# Reshaping a minibinder against a DUF7674 protein

The surface covered by this binder is mostly helical. It runs from a patch of glutamates and small residues, past a polar stretch, to a cluster of aromatic side chains. It belongs to a DUF7674 domain-containing protein from Rhizobiaceae, and the 85-residue minibinder lay across it with two helices and the loop between them.

Target sequence: MNATEFTDRLRILLPEFTRIEERLKLEFFPAPIGIVSLCGEVGWHIAANFHSLRNLRALFEVIEAAMARGNDGLKNAVATGLIEGLISSSDNHLSEWEIIVPYLGMESKVYADAWIKFTDTGTISE

Starting binder: NKELSEEEAKDAIVRIRQMIEKASDNIFPLDNESYFYFKKKADKFLKKVRDGELTKEEVEEELEELQEELEALMEEIAEEAAASQ

Nothing here was measured experimentally: all structures and binding effects are computational predictions. Each variant was made from the best design so far, called the reference, and compared with it.

## 1. Positions 21 and 33

Modeling suggested that, upon changing E to V at position 21 and E to W at position 33, the binder lost much of its affinity for the target.

In helix 1, E21 had hydrogen-bonded to the backbone of the target's V36 and S37 and to the S37 side chain, which valine's side chain cannot do. E33, in helix 2, had only grazed the target's F118. The variant had no reliable pose, so its contacts could not be read. The starting design remained the reference.

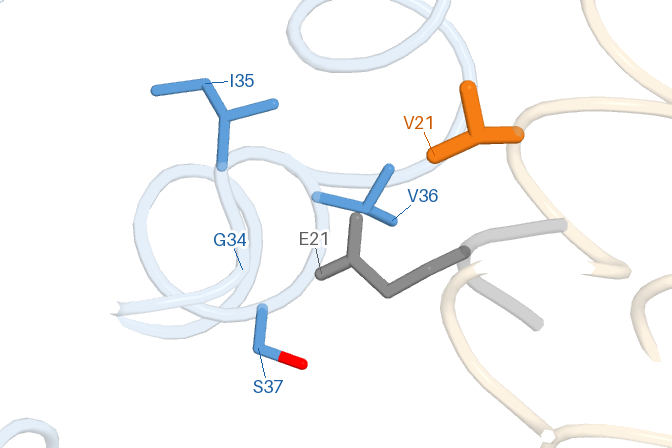
The E to V change at position 21 beside target residues G34, I35, V36 and S37, with the old side chain gray, the new one orange and the target's residues blue. The close-ups each come from a single predicted structure, whose polar contacts are dashed; the text counts only contacts that most of the models share.

## 2. Positions 28 and 50

Were the binder to take on F to L at position 28 and R to F at position 50, the predicted result would be a large loss of binding.

The binder's loop residue F28 had rested on the target's K75, N76 and A79, whereas the smaller leucine reached only D72. Position 50, in helix 2, had little contact before or after, so the lost loop packing seemed the likelier cause. Neither change was kept.

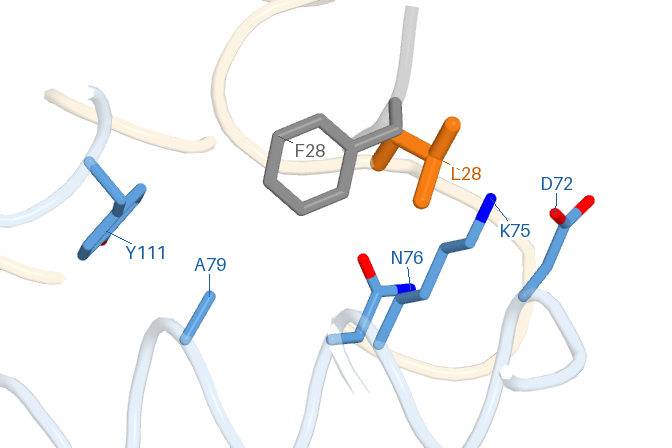
F to L at position 28, with target residues D72, K75, N76 and A79.

## 3. Positions 10 and 17

Per the model, binding after K to R at position 10 and R to W at position 17 moved upward relative to the reference.

Both sit in helix 1. R17 had formed salt bridges with the target's E27 and E41. In a shifted pose, R10 took these over despite the target's positive R23 nearby, whereas K10 had hardly made contact. W17 spread across the target's F28, V36, S37 and G40 and hydrogen-bonded to E41. The pair plausibly added buried surface while preserving the charge pairing, and this variant became the reference.

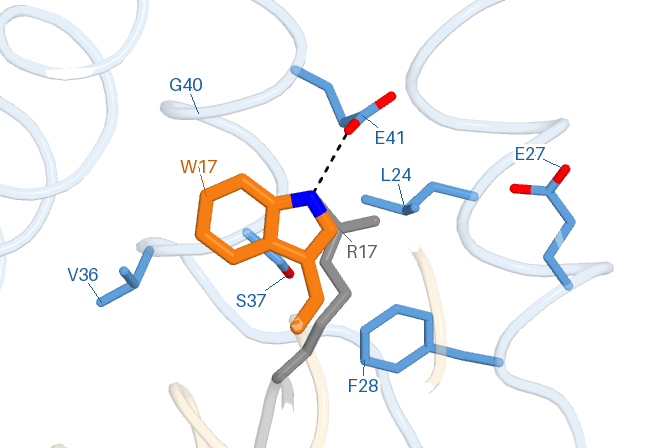
R to W at position 17, with target residues E27, F28, V36, S37, G40 and E41.

## 4. Positions 10 and 14

R to T at position 10 and V to Y at position 14, applied to this binder, yielded a much looser predicted complex.

Short, neutral threonine gave up both salt bridges to the target's E27 and E41. One helical turn along, V14 had touched the target's E27 and F28, while tyrosine lay against R23, L24, E27 and E41. Its broader packing apparently could not replace the charge pairing, and both changes were dropped.

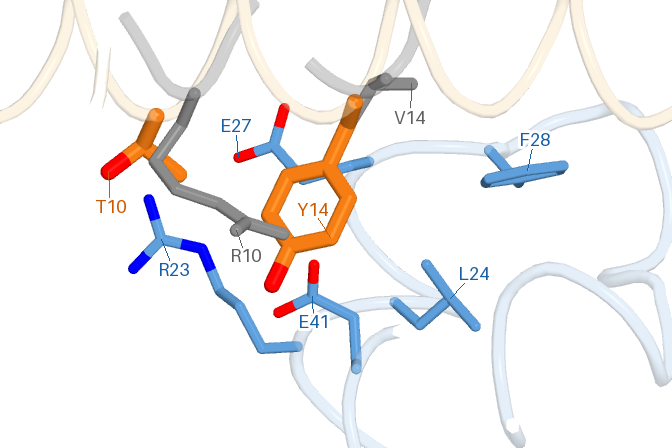
V to Y at position 14 and R to T at position 10, with target residues R23, L24, E27, F28 and E41.

## 5. Positions 20 and 37

Relative to the reference, I to R at position 20 and Y to H at position 37 seemed, in the model, to strongly disfavor complex formation.

The binder's Y37, in helix 2, had packed against the target's F118 and hydrogen-bonded to the G122 backbone. Histidine held neither contact. In helix 1, I20 had only brushed the target's V36, and arginine found the T80 backbone. However, the pose shifted and the binder's R10 lost its salt bridges, probably outweighing that new bond. The reference stood.

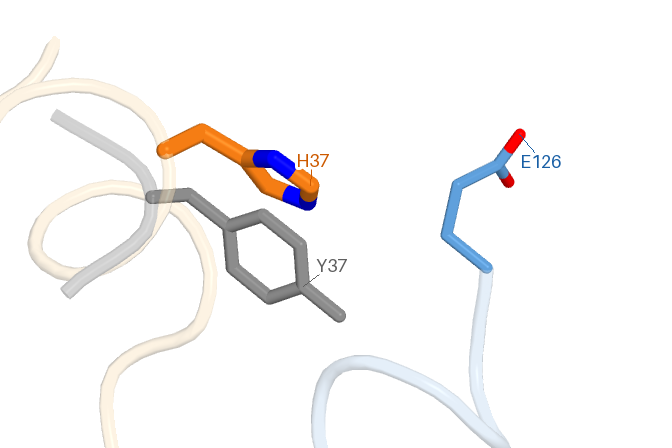
Y to H at position 37 near the target's E126, with the old binder laid onto the new pose.

## 6. Positions 21 and 33

Modeling suggested that, upon changing E to M at position 21 and E to K at position 33, the binder's affinity fell sharply.

The binder adopted a different pose. Methionine packed against the target's V36, S37, T80 and G81, but lacked glutamate's hydrogen bonds to G34, V36 and S37. Lysine lost E33's contact with the target's I124. As in variant 1, a hydrophobic side chain seemed a poor partner for exposed backbone, though position 33 changed both times too. The variant was set aside.

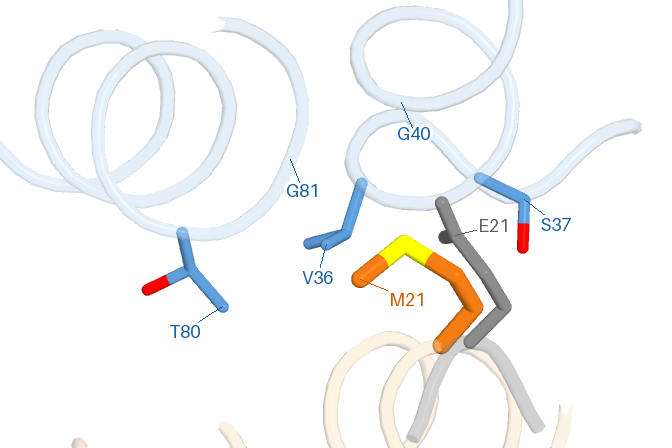
E to M at position 21, with target residues V36, S37, T80 and G81 and the old binder laid onto the new pose.

## 7. Positions 17 and 50

Were the binder to take on W to Q at position 17 and R to F at position 50, a large loss of binding would be expected.

Of tryptophan's partners on the target, glutamine kept only F28. In this reference, the binder's R50 formed a salt bridge with the target's E41 and leaned on W44, and phenylalanine did neither. The pose shifted and the binder's R10 lost its salt bridges too, suggesting that the contacts around E41 supported one another. Neither change survived.

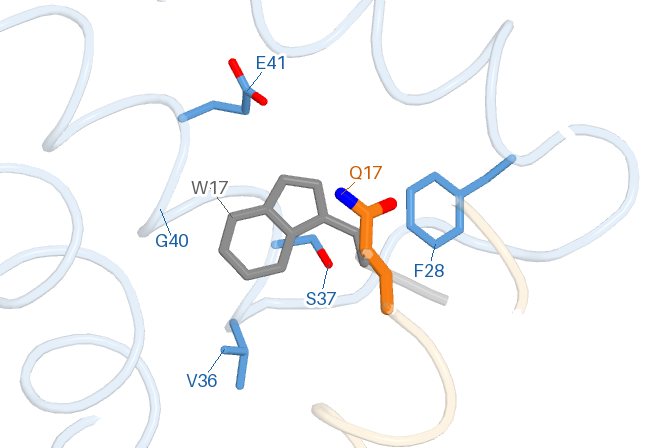
W to Q at position 17, with target residues F28, V36, S37, G40 and E41.

## 8. Positions 39 and 50

Per the model, binding after K to H at position 39 and R to Y at position 50 moved steeply downward.

In helix 2, histidine preserved K39's contacts with the target's T80 and W115, but reduced the salt bridge with E84 to a hydrogen bond. Tyrosine scarcely reached the target's E41 and left W44. Removing two positive charges that faced glutamates probably explained the drop, and the reference was unchanged.

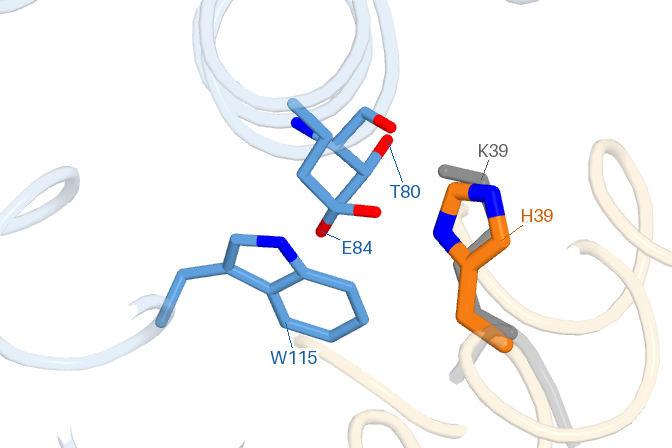
K to H at position 39, with target residues T80, E84 and W115.

## 9. Positions 33 and 36

E to P at position 33 and F to M at position 36, applied to this binder, yielded a tighter predicted complex.

The binder's F36 had touched the target's F118 and I124. Flexible methionine kept both and added W115, and its sulfur is well suited to aromatic neighbors. Proline retained the contact with the target's I124 and may have steadied the start of helix 2. The binder's loop also gained contacts, through I27 with the target's N76 and P29 with T80. Both changes entered the new reference.

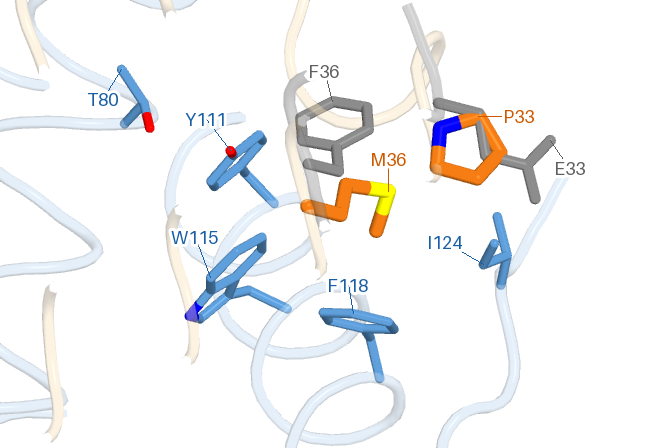
F to M at position 36 and E to P at position 33, with target residues W115, F118 and I124.

## 10. Positions 36 and 50

Relative to the reference, M to F at position 36 and R to E at position 50 seemed to strongly disfavor the modeled complex.

Phenylalanine touched the target's Y111, W115 and F118 but missed I124. Glutamate lost R50's contacts with the target's E41 and W44, as might be expected when an acid replaces an acid's partner. Either change could have contributed, and both were discarded.

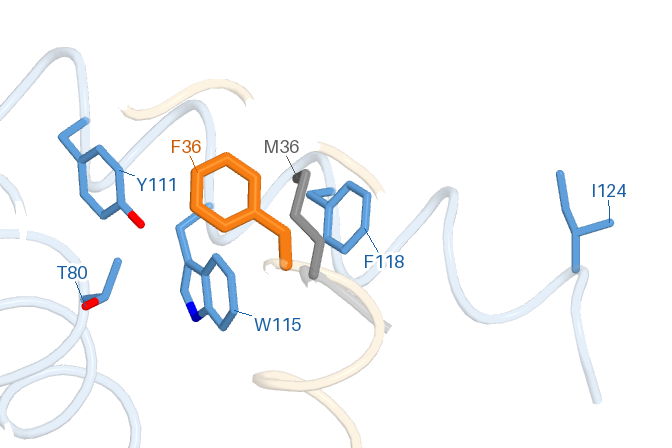
M to F at position 36, with target residues Y111, W115, F118 and I124.

## 11. Positions 30 and 35

Modeling suggested that, upon changing L to I at position 30 and Y to L at position 35, the binder lost affinity, though less dramatically than in variant 10.

In the loop, L30 had touched the target's Y111 and A114, while isoleucine kept only Y111. In helix 2, Y35 had packed on and hydrogen-bonded to the target's T80. Leucine, shorter and without a hydroxyl, made no lasting contact. These losses plausibly added up, and the reference stayed.

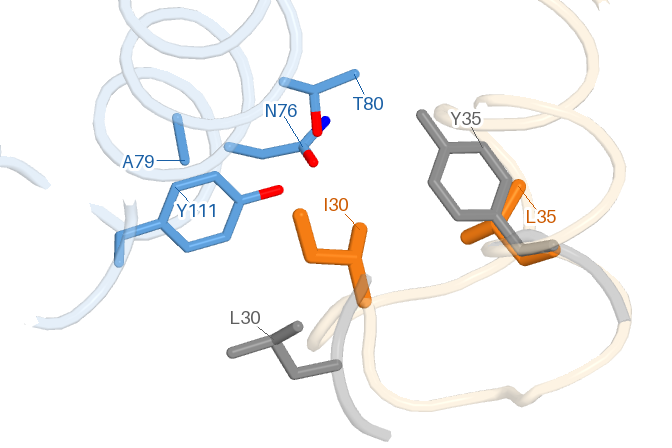
L to I at position 30 and Y to L at position 35, with target residues N76, A79, T80 and Y111 and the old binder laid onto the new pose.

## 12. Positions 17 and 40

Were the binder to take on W to V at position 17 and K to W at position 40, the computed result would be far weaker binding.

Like glutamine earlier, valine reached only the target's F28. Again the pose shifted and the binder's R10 lost its salt bridges, hinting that the large ring helped seat helix 1. In helix 2, tryptophan kept K40's contact with the target's F118 but lost the packing and backbone hydrogen bond at T119. Neither change was retained.

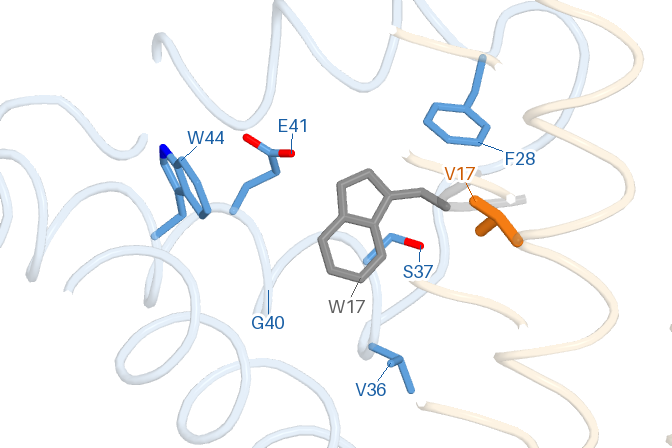
W to V at position 17, with target residues F28, S37, G40 and E41.

## 13. Positions 13 and 36

Per the model, binding after I to L at position 13 and M to I at position 36 moved well below the reference.

In helix 1, I13 had just skimmed the target's E41, and leucine gained packing on W44. At position 36, the shorter, branched isoleucine held the target's W115 and F118 but not I124. The binder's I27 and Y35 also lost hydrogen bonds, so the fit may have loosened more widely. The variant was dropped.

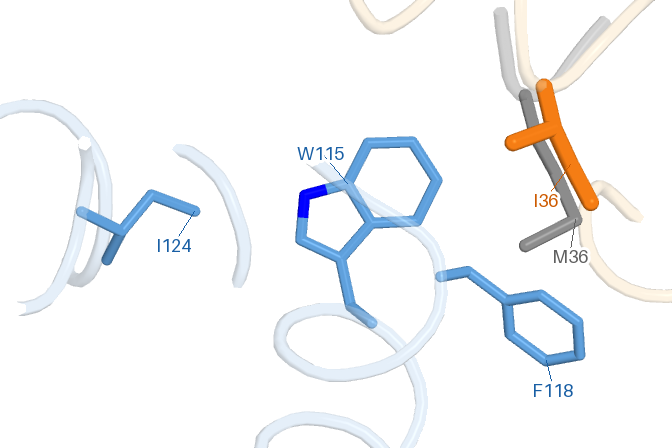
M to I at position 36, with target residues W115, F118 and I124.

## 14. Positions 30 and 36

L to P at position 30 and M to F at position 36, applied to this binder, yielded a far looser predicted complex.

Proline left the target's Y111 and A114 and barely met D72. Phenylalanine only grazed the target's T80, Y111 and F118, giving up methionine's packing. Proline's rigid backbone may have reshaped the loop, since the binder's I27 and P29 also lost contacts. The reference held.

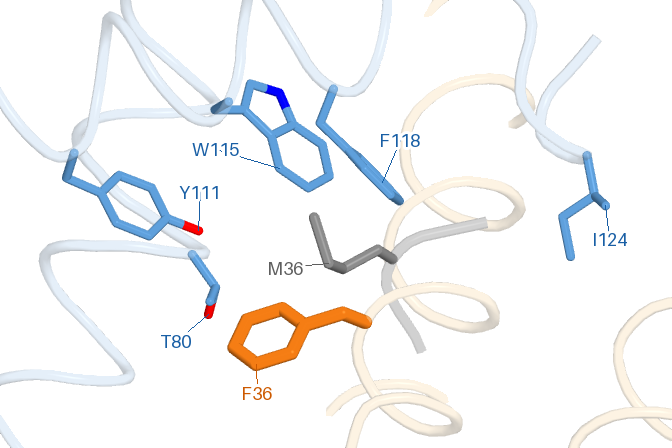
M to F at position 36, with target residues T80, Y111, W115, F118 and I124.

## 15. Positions 20 and 24

Relative to the reference, I to A at position 20 and S to N at position 24 seemed, by prediction, to disfavor complex formation heavily.

Both helix 1 residues had only lightly touched the target. Alanine made no stable contact, while asparagine packed on the target's V36. These direct contacts did not explain so large a drop, although the binder's I27, P29 and Y35 lost interactions with the target's N76 and T80. Neither change was kept.

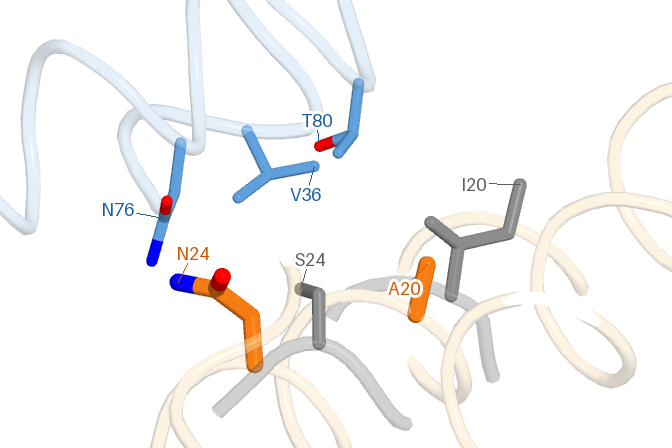
S to N at position 24 and I to A at position 20, with target residues V36, N76 and T80.

## 16. Positions 27 and 40

Modeling suggested that, upon changing I to V at position 27 and K to R at position 40, the binder retained about the same affinity.

Position 27 bonded to the target's N76 through its own backbone, which valine preserved. Arginine, long and positive like lysine, still packed on the target's F118 and T119, though without the backbone hydrogen bond. With no clear gain, the reference stayed.

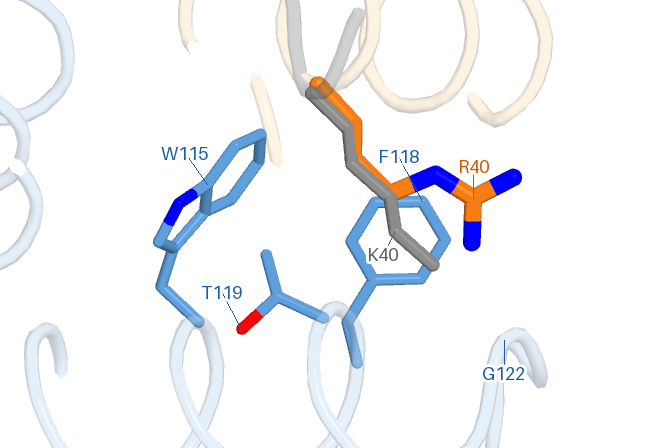
K to R at position 40, with target residues W115, F118, T119 and G122.

## What this target wants from a binder

The best design was variant 9, predicted with a confident interface and far better binding than the start. It carried K to R at position 10, R to W at position 17, E to P at position 33 and F to M at position 36.

Final binder: NKELSEEEARDAIVRIWQMIEKASDNIFPLDNPSYMYFKKKADKFLKKVRDGELTKEEVEEELEELQEELEALMEEIAEEAAASQ

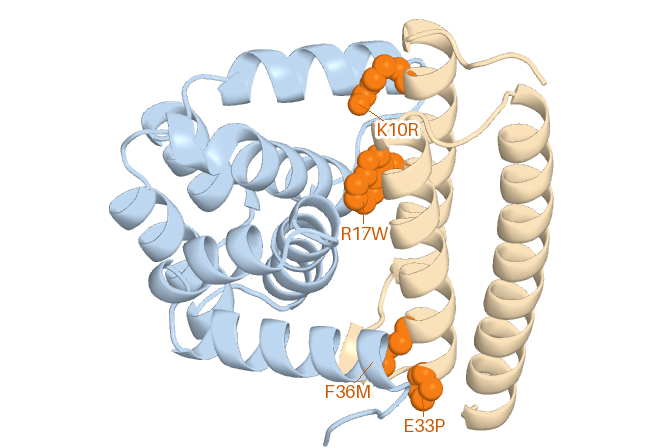
The whole final complex, with the target pale blue, the binder pale orange and the side chains that differ from the start as orange spheres.

Because changes came in pairs, the lessons for single positions are inferences. In helix 1, the predictions favored arginine at 10 to pair with the target's E27 and E41, and tryptophan at 17 to cover its F28, S37 and G40. They also favored glutamate at 21 to accept hydrogen bonds from the backbone around the target's V36. In the loop, phenylalanine at 28 and leucine at 30 were preferred for packing.

In helix 2, the predictions favored proline at 33 and flexible methionine at 36, spanning the target's W115, F118 and I124. Tyrosines at 35 and 37 met its T80 and F118. Positive side chains suited positions 39 and 50, facing its E84 and E41, while position 40 tolerated lysine or arginine.

The predictions argued against shrinking position 17, making 21 hydrophobic, placing a rigid or branched side chain at 36, or removing the positive charges that face the target's glutamates. Even the lightly touching positions 20 and 24 were not safe to change together.